The target is a DUF1987 domain-containing protein from the Bacteroidota/Chlorobiota group.

Target sequence: MSEDLKIDGTEDSPTIELNAERGEIVISGRSLPEDAFSFYAPVMNWISSYISSPKSESVFIFKLEYFNTASAKQIFKIVGMANDLSKTHKVSVKWYYDEGDRDMLSSGERFSKLTNLPFEYIQN

Starting nanobody, numbered sequentially along the chain: QVQLQESGGGLVQAGGSLRLSCAASGNTDLTDYIGWYRQAPGKEREFVAAISGSDGTNYADSVKGRFTISRDNAKNTVYLQMNSLKPEDTAVYYCASLITLYWGQGTQVTVSS

Folding the sequences together gives this model.
Amino acid sequence: MSEDLKIDGTEDSPTIELNAERGEIVISGRSLPEDAFSFYAPVMNWISSYISSPKSESVFIFKLEYFNTASAKQIFKIVGMANDLSKTHKVSVKWYYDEGDRDMLSSGERFSKLTNLPFEYIQN
Amino acid sequence: QVQLQESGGGLVQAGGSLRLSCAASGNTDLTDYIGWYRQAPGKEREFVAAISGSDGTNYADSVKGRFTISRDNAKNTVYLQMNSLKPEDTAVYYCASLITLYWGQGTQVTVSS
Repeated sequence: MSEDLKIDGTEDSPTIELNAERGEIVISGRSLPEDAFSFYAPVMNWISSYISSPKSESVFIFKLEYFNTASAKQIFKIVGMANDLSKTHKVSVKWYYDEGDRDMLSSGERFSKLTNLPFEYIQN
Repeated sequence: QVQLQESGGGLVQAGGSLRLSCAASGNTDLTDYIGWYRQAPGKEREFVAAISGSDGTNYADSVKGRFTISRDNAKNTVYLQMNSLKPEDTAVYYCASLITLYWGQGTQVTVSS
């Protein structure tokens, strides 16, 4: 049984809110950690554990203002885990972007190309 | 920075095959996630296939069962094997890093009836 995980964000690192009971995985804010692998490692571990006994429906929510290339690689991994879960359970992605931020919208569209997941693009 | 170079395009008869190559140089971390796109005359650029760092693949419905994307990590090269080609596959084919969305110059594929 996975417990909830919350990491408070900073100016350069996102807020992480992982809720097993609701099947909600939320990543928000700015993602510029010096070591993206180390920052996201506990998130990866949590998701791996959650997937072993998941809820019938899970939603992955990305409300990112910005992320660097190292973070993009980690986000691709997270989306891949969501895609694997979707083979046996209902999974969706909500991808938020600011009005006029075509780069953020385009990023969500890129991430979706490796999946069969329904991405919903939500303008802030 | 990553550089991507497409090759392997050409003229082929309907029902034929071609193998496109996308050779990567520079920062190979940016080549973990590669996609192929194509643009026919007068049409928007469209997604064809993608490959992930763990070799997971995804294909557009129009090419499933005919095209295969693969990777040779020793050569830093991603391939698109295109079988059972149809005239509607005629396009300029581009590879791109899905992390940065940088494009190559493209390689022309022309399928004649």

All structures and binding outcomes here are computed predictions, not measurements.

## Variant 1: Thr57Ala

Thr57, in the binder's CDR2, makes no lasting contact with the target. For the Thr57Ala variant, the predicted strength of binding stays about the same. Alanine makes no contact either, which probably explains the indifference, and the starting design stays.

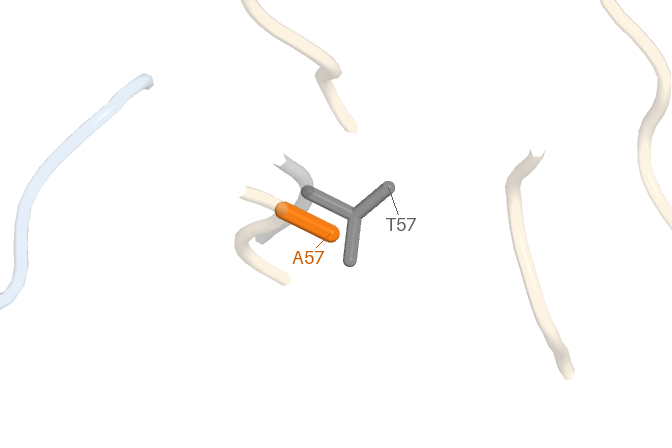
Thr57Ala, with the old side chain gray and the new one orange; target residues, blue in close-ups, are too distant to appear here. Dashes in these pictures mark polar contacts in a single prediction; only those that persist from model to model count as bonds in the text.

## Variant 2: Mutations in all three loops

The binder is changed by Tyr33Phe, Ser52Ile, Asn58Thr and Ile99Val. Tyr33 rests on target Phe76 and Leu114, Ser52 grazes Leu114, and Ile99 lies against Phe76. Asn58 hydrogen-bonds to the target backbone at Lys113 and Thr115.

What follows for predicted binding is severe impairment, with no reliable placement of the binder. Losing the Asn58 amide could matter, but the four mutations cannot be separated.

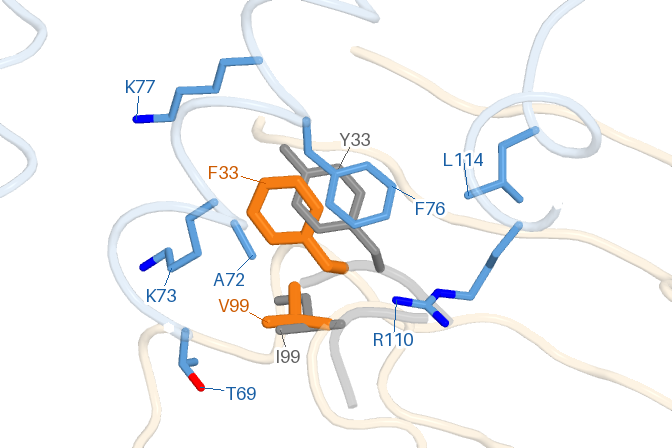
Ile99Val and Tyr33Phe, with target residues including Lys73, Phe76, Arg110 and Leu114.

## Variant 3: Leu98Ala

Leu98, in CDR3, lies against target Phe76 and Leu114, and its backbone hydrogen-bonds to target Arg110. With Leu98Ala, the modelled association seems to deteriorate sharply. No convincing complex forms. Alanine keeps the same backbone groups, so the likely loss is the leucine side chain bridging two hydrophobic target residues.

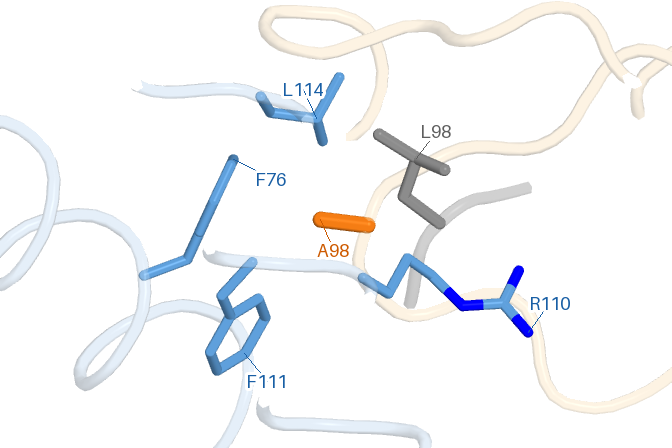
Leu98Ala, with target Phe76, Arg110, Phe111 and Leu114.

## Variant 4: Gly56Ser

Gly56, in CDR2, has no steady partner on the target. Given Gly56Ser, the model would expect essentially unaltered binding. The serine finds no partner either, so its hydroxyl apparently adds little. The starting design remains the best so far.

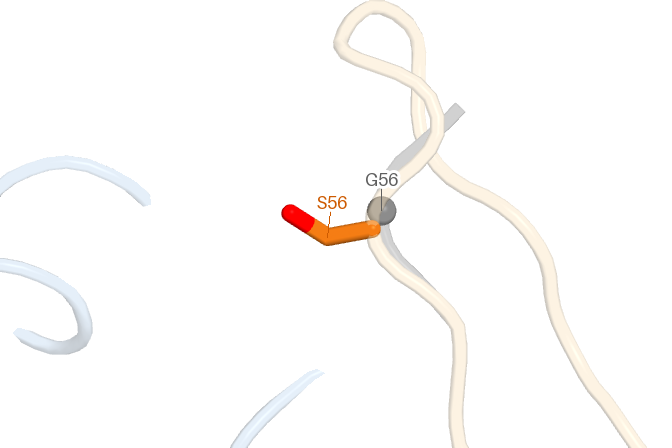
Gly56Ser, with no target residue near enough to draw.

## Variant 5: Mutations in CDR1 and CDR3

This variant combines Leu30Thr, Tyr33Gly, Ile99Glu and Leu101Gly. On the target, Thr69 is brushed by Leu30, Phe76 and Leu114 are covered by Tyr33, Phe76 also meets Ile99, and Arg110 supports Leu101.

Following these mutations, the complex shows greatly improved predicted binding, and this becomes the best design so far.

Thr30 now leans on target Lys73. Glu99 keeps the Phe76 contact and adds a hydrogen bond from its backbone to target Arg110. Both glycines hardly reach the target, and binder Asn58 loses its Leu114 contact and its bond to Thr115. Shedding bulky side chains may let the loops settle better, though no single mutation can take the credit.

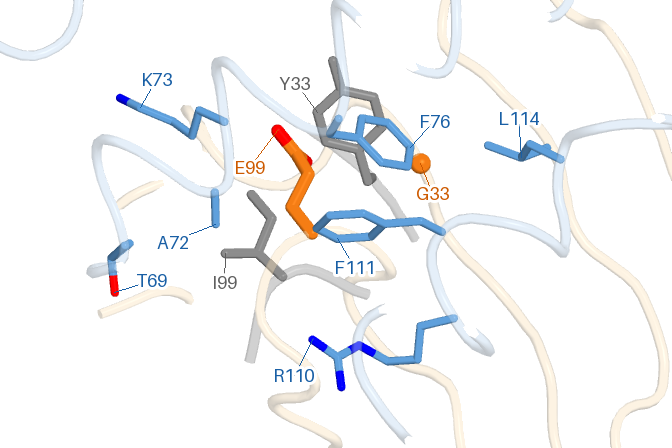
Ile99Glu and Tyr33Gly, with target residues including Lys73, Phe76, Arg110 and Leu114.

## Variant 6: Positions 30, 33, 99 and 100

The mutations are Thr30Asp, Gly33Phe, Glu99Leu and Thr100Asp. Thr30 and Glu99 hold the contacts just described, Gly33 skims target Phe76 and Leu114, and Thr100 skims target Thr69 and Arg110.

This form of the binder is predicted to grip far less tightly. Its position becomes uncertain, leaving no contacts to interpret. Renewed bulk at binder position 33 is one suspect.

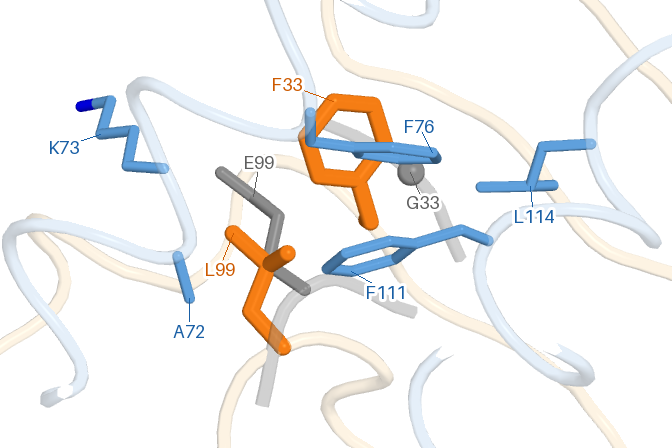
Glu99Leu and Gly33Phe, with target residues including Lys73, Phe76 and Leu114.

## Variant 7: Positions 29, 33, 52 and 98

Here Asp29Asn, Gly33Ser, Ser52Asn and Leu98Phe come together. In the best design so far, Asp29 only grazes target Lys73, Ser52 rests on target Leu114, and Gly33 and Leu98 face the target's Phe76 and Leu114 patch.

For this variant, computed binding strength shrinks greatly, and no dependable pose emerges. Three residues around the same patch grow at once, so crowding is plausible.

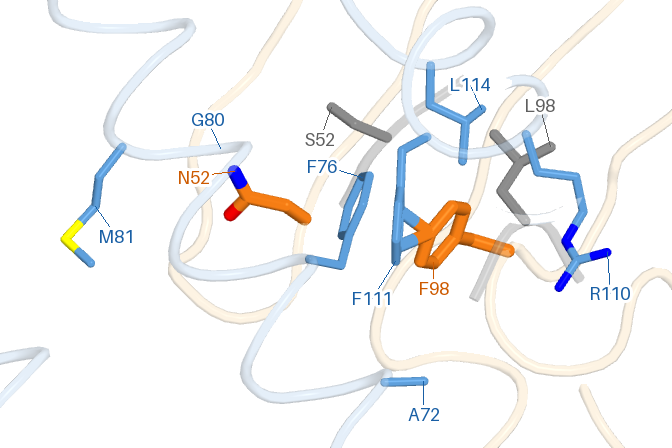
Leu98Phe and Ser52Asn, with target residues including Phe76, Arg110, Phe111 and Leu114.

## Variant 8: Gly33Arg

The binder is changed by Gly33Arg alone, where glycine just reaches target Phe76 and Leu114. What follows is a large predicted impairment, without a trustworthy docking. A long, charged side chain probably suits this hydrophobic patch poorly.

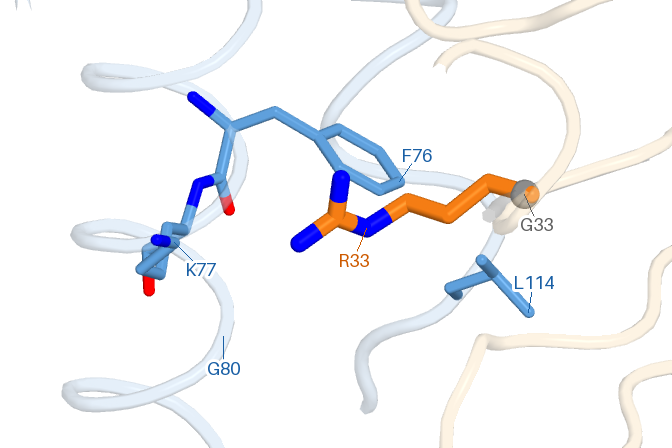
Gly33Arg laid onto the earlier design's pose, with target Phe76, Lys77, Gly80 and Leu114.

## Variant 9: Positions 29, 33, 58 and 99

Asp29Tyr and Gly33Val replace residues lightly touching the target. Asn58Gln and Glu99Phe replace residues hydrogen-bonded to target Lys113 and Arg110 respectively, with Glu99 also resting on Phe76.

With all four, the modelled association seems to deteriorate badly, and the binder finds no clear seat. Every replacement is larger, which may disturb both packing and hydrogen-bond geometry.

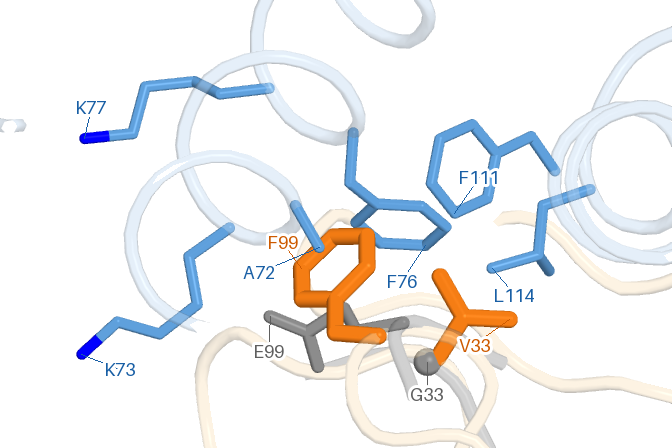
Glu99Phe and Gly33Val laid onto the earlier design's pose, with target residues including Lys73, Phe76 and Leu114.

## Variant 10: Gly53Leu

Gly53, in CDR2, makes no persistent target contact. Given Gly53Leu, the model would expect improved binding, and the mutation is carried forward.

Leucine makes no persistent contact either, but binder Asp32 now packs against target Phe76. The effect looks indirect: replacing a flexible glycine may restrain CDR2 and nudge the neighbouring CDR1.

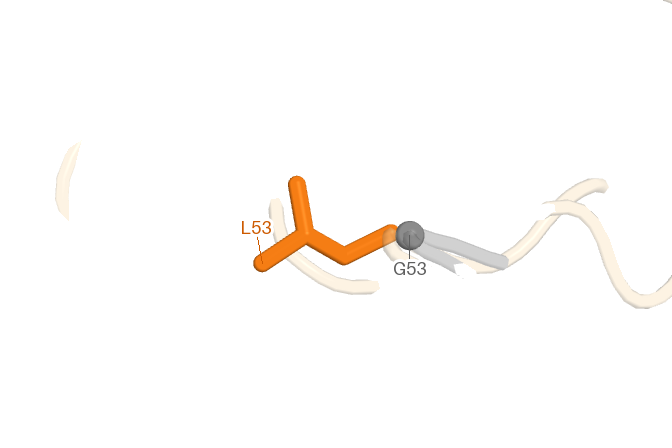
Gly53Leu, with no target residue close enough to show.

## Variant 11: Gly33Met

Gly33Met puts a flexible hydrophobic side chain where glycine skims target Phe76 and Leu114. Following this mutation, the complex shows heavily impaired predicted binding.

Methionine does pack against both, while binder Thr30 gains contact with target Thr69, and Leu98 with target Arg110. However, binder Asp32, Leu98 and Glu99 all lose their packing against Phe76. The methionine seems to win its place by displacing more useful neighbours.

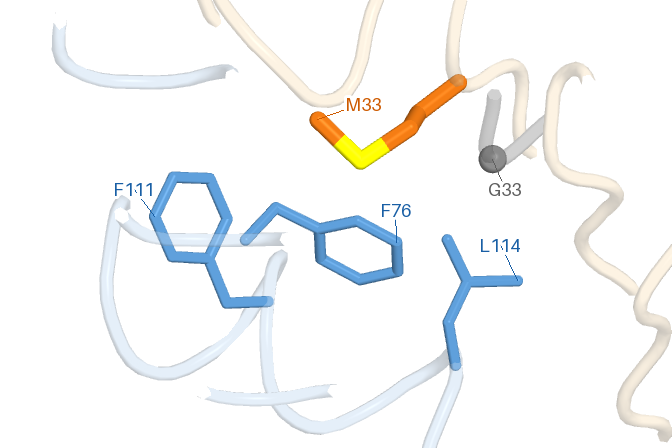
Gly33Met, with target Phe76, Phe111 and Leu114.

## Variant 12: Positions 51, 97, 98 and 101

This variant carries Ile51Val, Ser97Arg, Leu98Phe and Gly101Phe. Ile51 brushes target Leu114, Ser97 and Gly101 brush target Arg110, and Leu98 spans Phe76 and Leu114.

This form is expected to grip the target much less tightly, and the pose shifts. Phe98 keeps its backbone bond but leaves Phe76, lying against target Arg110, Lys113 and Leu114. Phe101 also meets Arg110, whereas Arg97 has no steady partner. CDR2 gains contacts with target Phe76, Asn83 and the Leu114 backbone.

Meanwhile, binder Asp29 and Glu99 lose their backbone bonds to Lys73 and Arg110, and Ala50 comes off Leu114. The new contacts apparently fail to repay these losses.

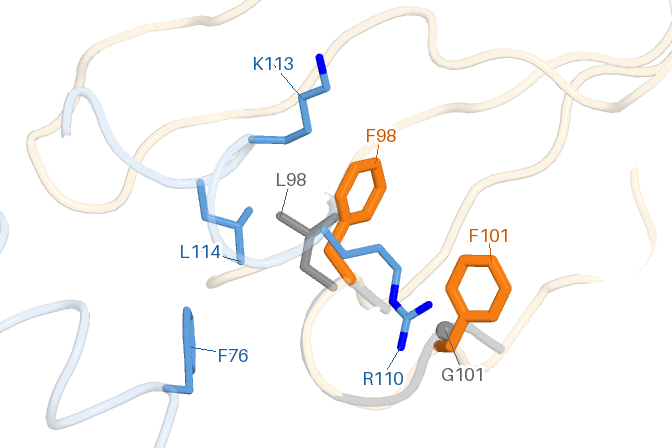
Leu98Phe and Gly101Phe, with target Phe76, Arg110, Lys113 and Leu114.

## Variant 13: Three neighbours in CDR2

Asp55Gly, Gly56Ser and Thr57Ala alter a stretch where only Gly56 reaches the target, faintly, at Leu114. For this variant, predicted binding strength grows, making it the best design so far.

The contacts at these positions are unchanged and do not explain the gain. Gly56Ser and Thr57Ala were each neutral in the starting design, which hints at Asp55Gly, perhaps easing the turn, but that mutation is never tested alone.

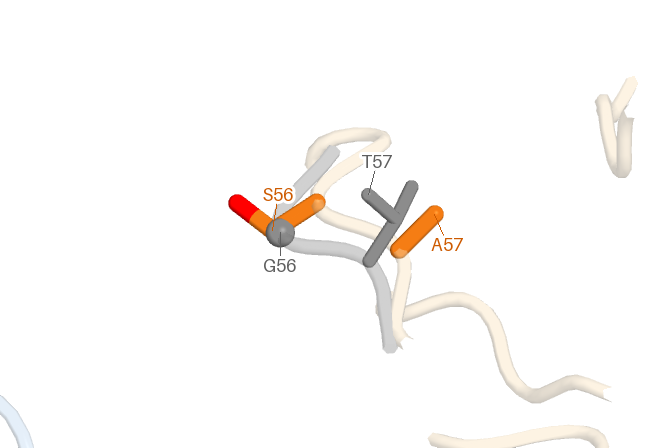
Gly56Ser and Thr57Ala, with no target residue within drawing range.

## Variant 14: Ser97Gln

The binder is changed by Ser97Gln, at a CDR3 residue in marginal contact with target Arg110. What follows for computed binding is impairment. Glutamine engages Arg110 no better, and binder Asp32 loses its salt bridge to target Lys73. The longer side chain may unsettle the adjacent CDR1.

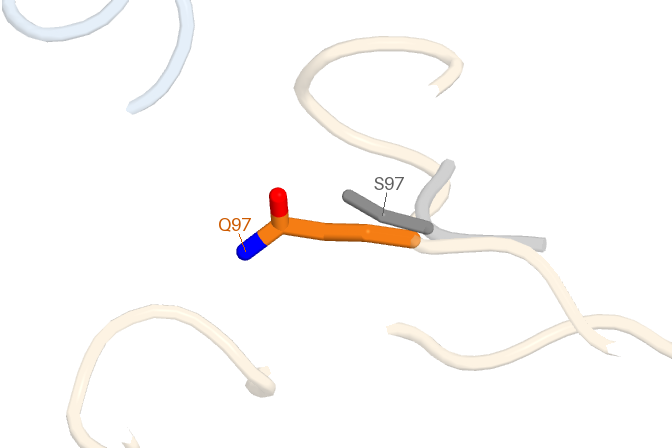
Ser97Gln, with no target residue near enough to include.

## Variant 15: Positions 50, 51, 97 and 100

The mutations are Ala50Leu, Ile51Phe, Ser97Tyr and Thr100Asn. Ala50 sits against target Leu114, and the others make only glancing contacts with target Leu114, Arg110 or Thr69.

With these, the predicted association seems to deteriorate steeply, and no arrangement is credible. Leucine may overfill the space beside Leu114, though the new aromatic rings could equally distort the binder.

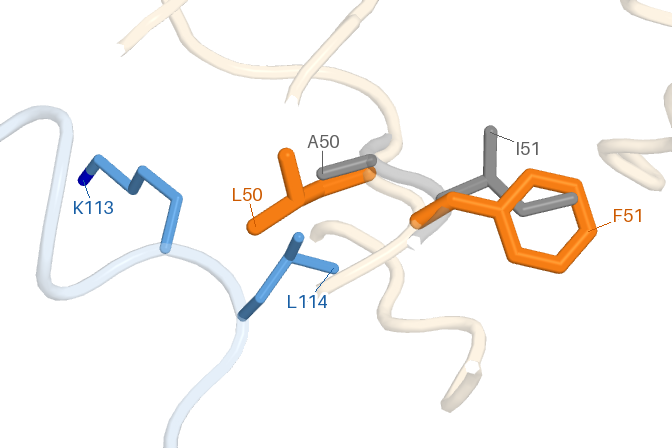
Ala50Leu and Ile51Phe laid onto the earlier design's pose, with target Lys113 and Leu114.

## Variant 16: Positions 29, 32, 58 and 101

This variant combines Asp29Gln, Asp32Phe, Asn58Tyr and Gly101Phe. Both aspartates engage target Lys73, Asn58 again bonds to the target backbone at both Lys113 and Thr115, and Gly101 grazes Arg110.

Given these mutations, the model would expect greatly diminished binding. It cannot place the binder with confidence. Removing the salt-bridging carboxylate and the hydrogen-bonding amide together is a likely cause.

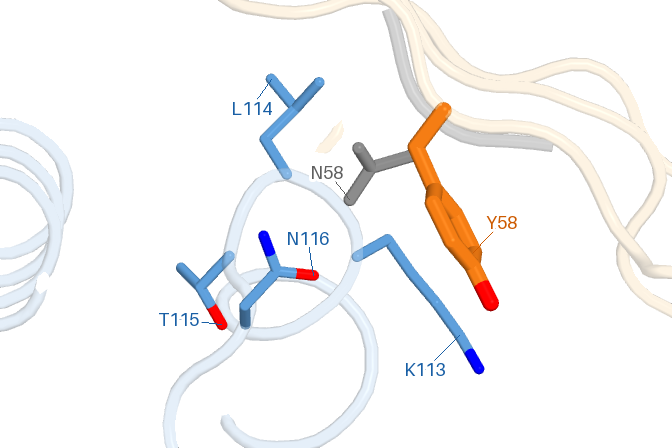
Asn58Tyr laid onto the earlier design's pose, with target Lys113, Leu114, Thr115 and Asn116.

## Variant 17: Gly33Phe

Gly33Phe, now alone, adds a ring where glycine scarcely meets target Phe76 and Leu114. Following it, the complex shows strongly impaired predicted binding.

The ring packs against both, and the binder gains contacts with target Thr69, Lys73 and Arg110. Yet binder Asp32 comes off Phe76, and Ser52 off Leu114. As with methionine, filling this position appears to compromise the surrounding fit.

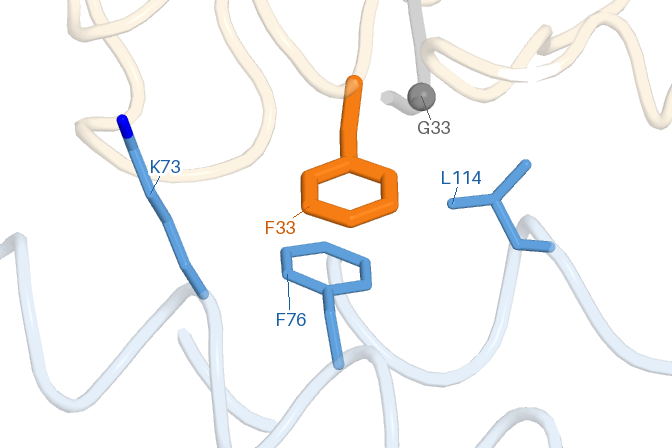
Gly33Phe, with target Lys73, Phe76 and Leu114.

## The final design and what the target favors

The best design overall is variant 13, predicted to bind far better than the start. It carries Leu30Thr, Tyr33Gly, Gly53Leu, Asp55Gly, Gly56Ser, Thr57Ala, Ile99Glu and Leu101Gly, and its interface is modelled with confidence.

Final sequence: QVQLQESGGGLVQAGGSLRLSCAASGNTDTTDGIGWYRQAPGKEREFVAAISLSGSANYADSVKGRFTISRDNAKNTVYLQMNSLKPEDTAVYYCASLETGYWGQGTQVTVSS

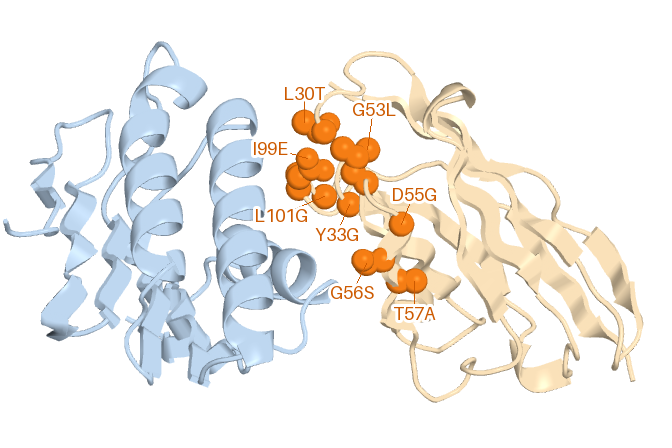
The whole final complex, with the target pale blue, the binder pale orange and side chains that differ from the start as orange spheres.

The predictions favor a binder that surrounds target Phe76 and Leu114 with small and medium side chains. Binder Leu98 spans both, and alanine cannot replace it. Ala50 and Ser52 fit against Leu114, Asp32 and Glu99 against Phe76, and framework Phe47 against target Lys113.

Polar contacts ring that patch. The favored arrangement has an acid at binder position 32 for target Lys73, and an asparagine at 58 for the target backbone at Lys113 and Thr115. The binder's own backbone bonds to Lys73 from position 29, and to Arg110 from 98 and 99. CDR2 changes away from direct contact can also help.

The predictions argue against enlarging Ser97 and, most clearly, against bulk at binder position 33. Arginine, methionine and phenylalanine each do far worse there than glycine, even when the new side chain packs against the target.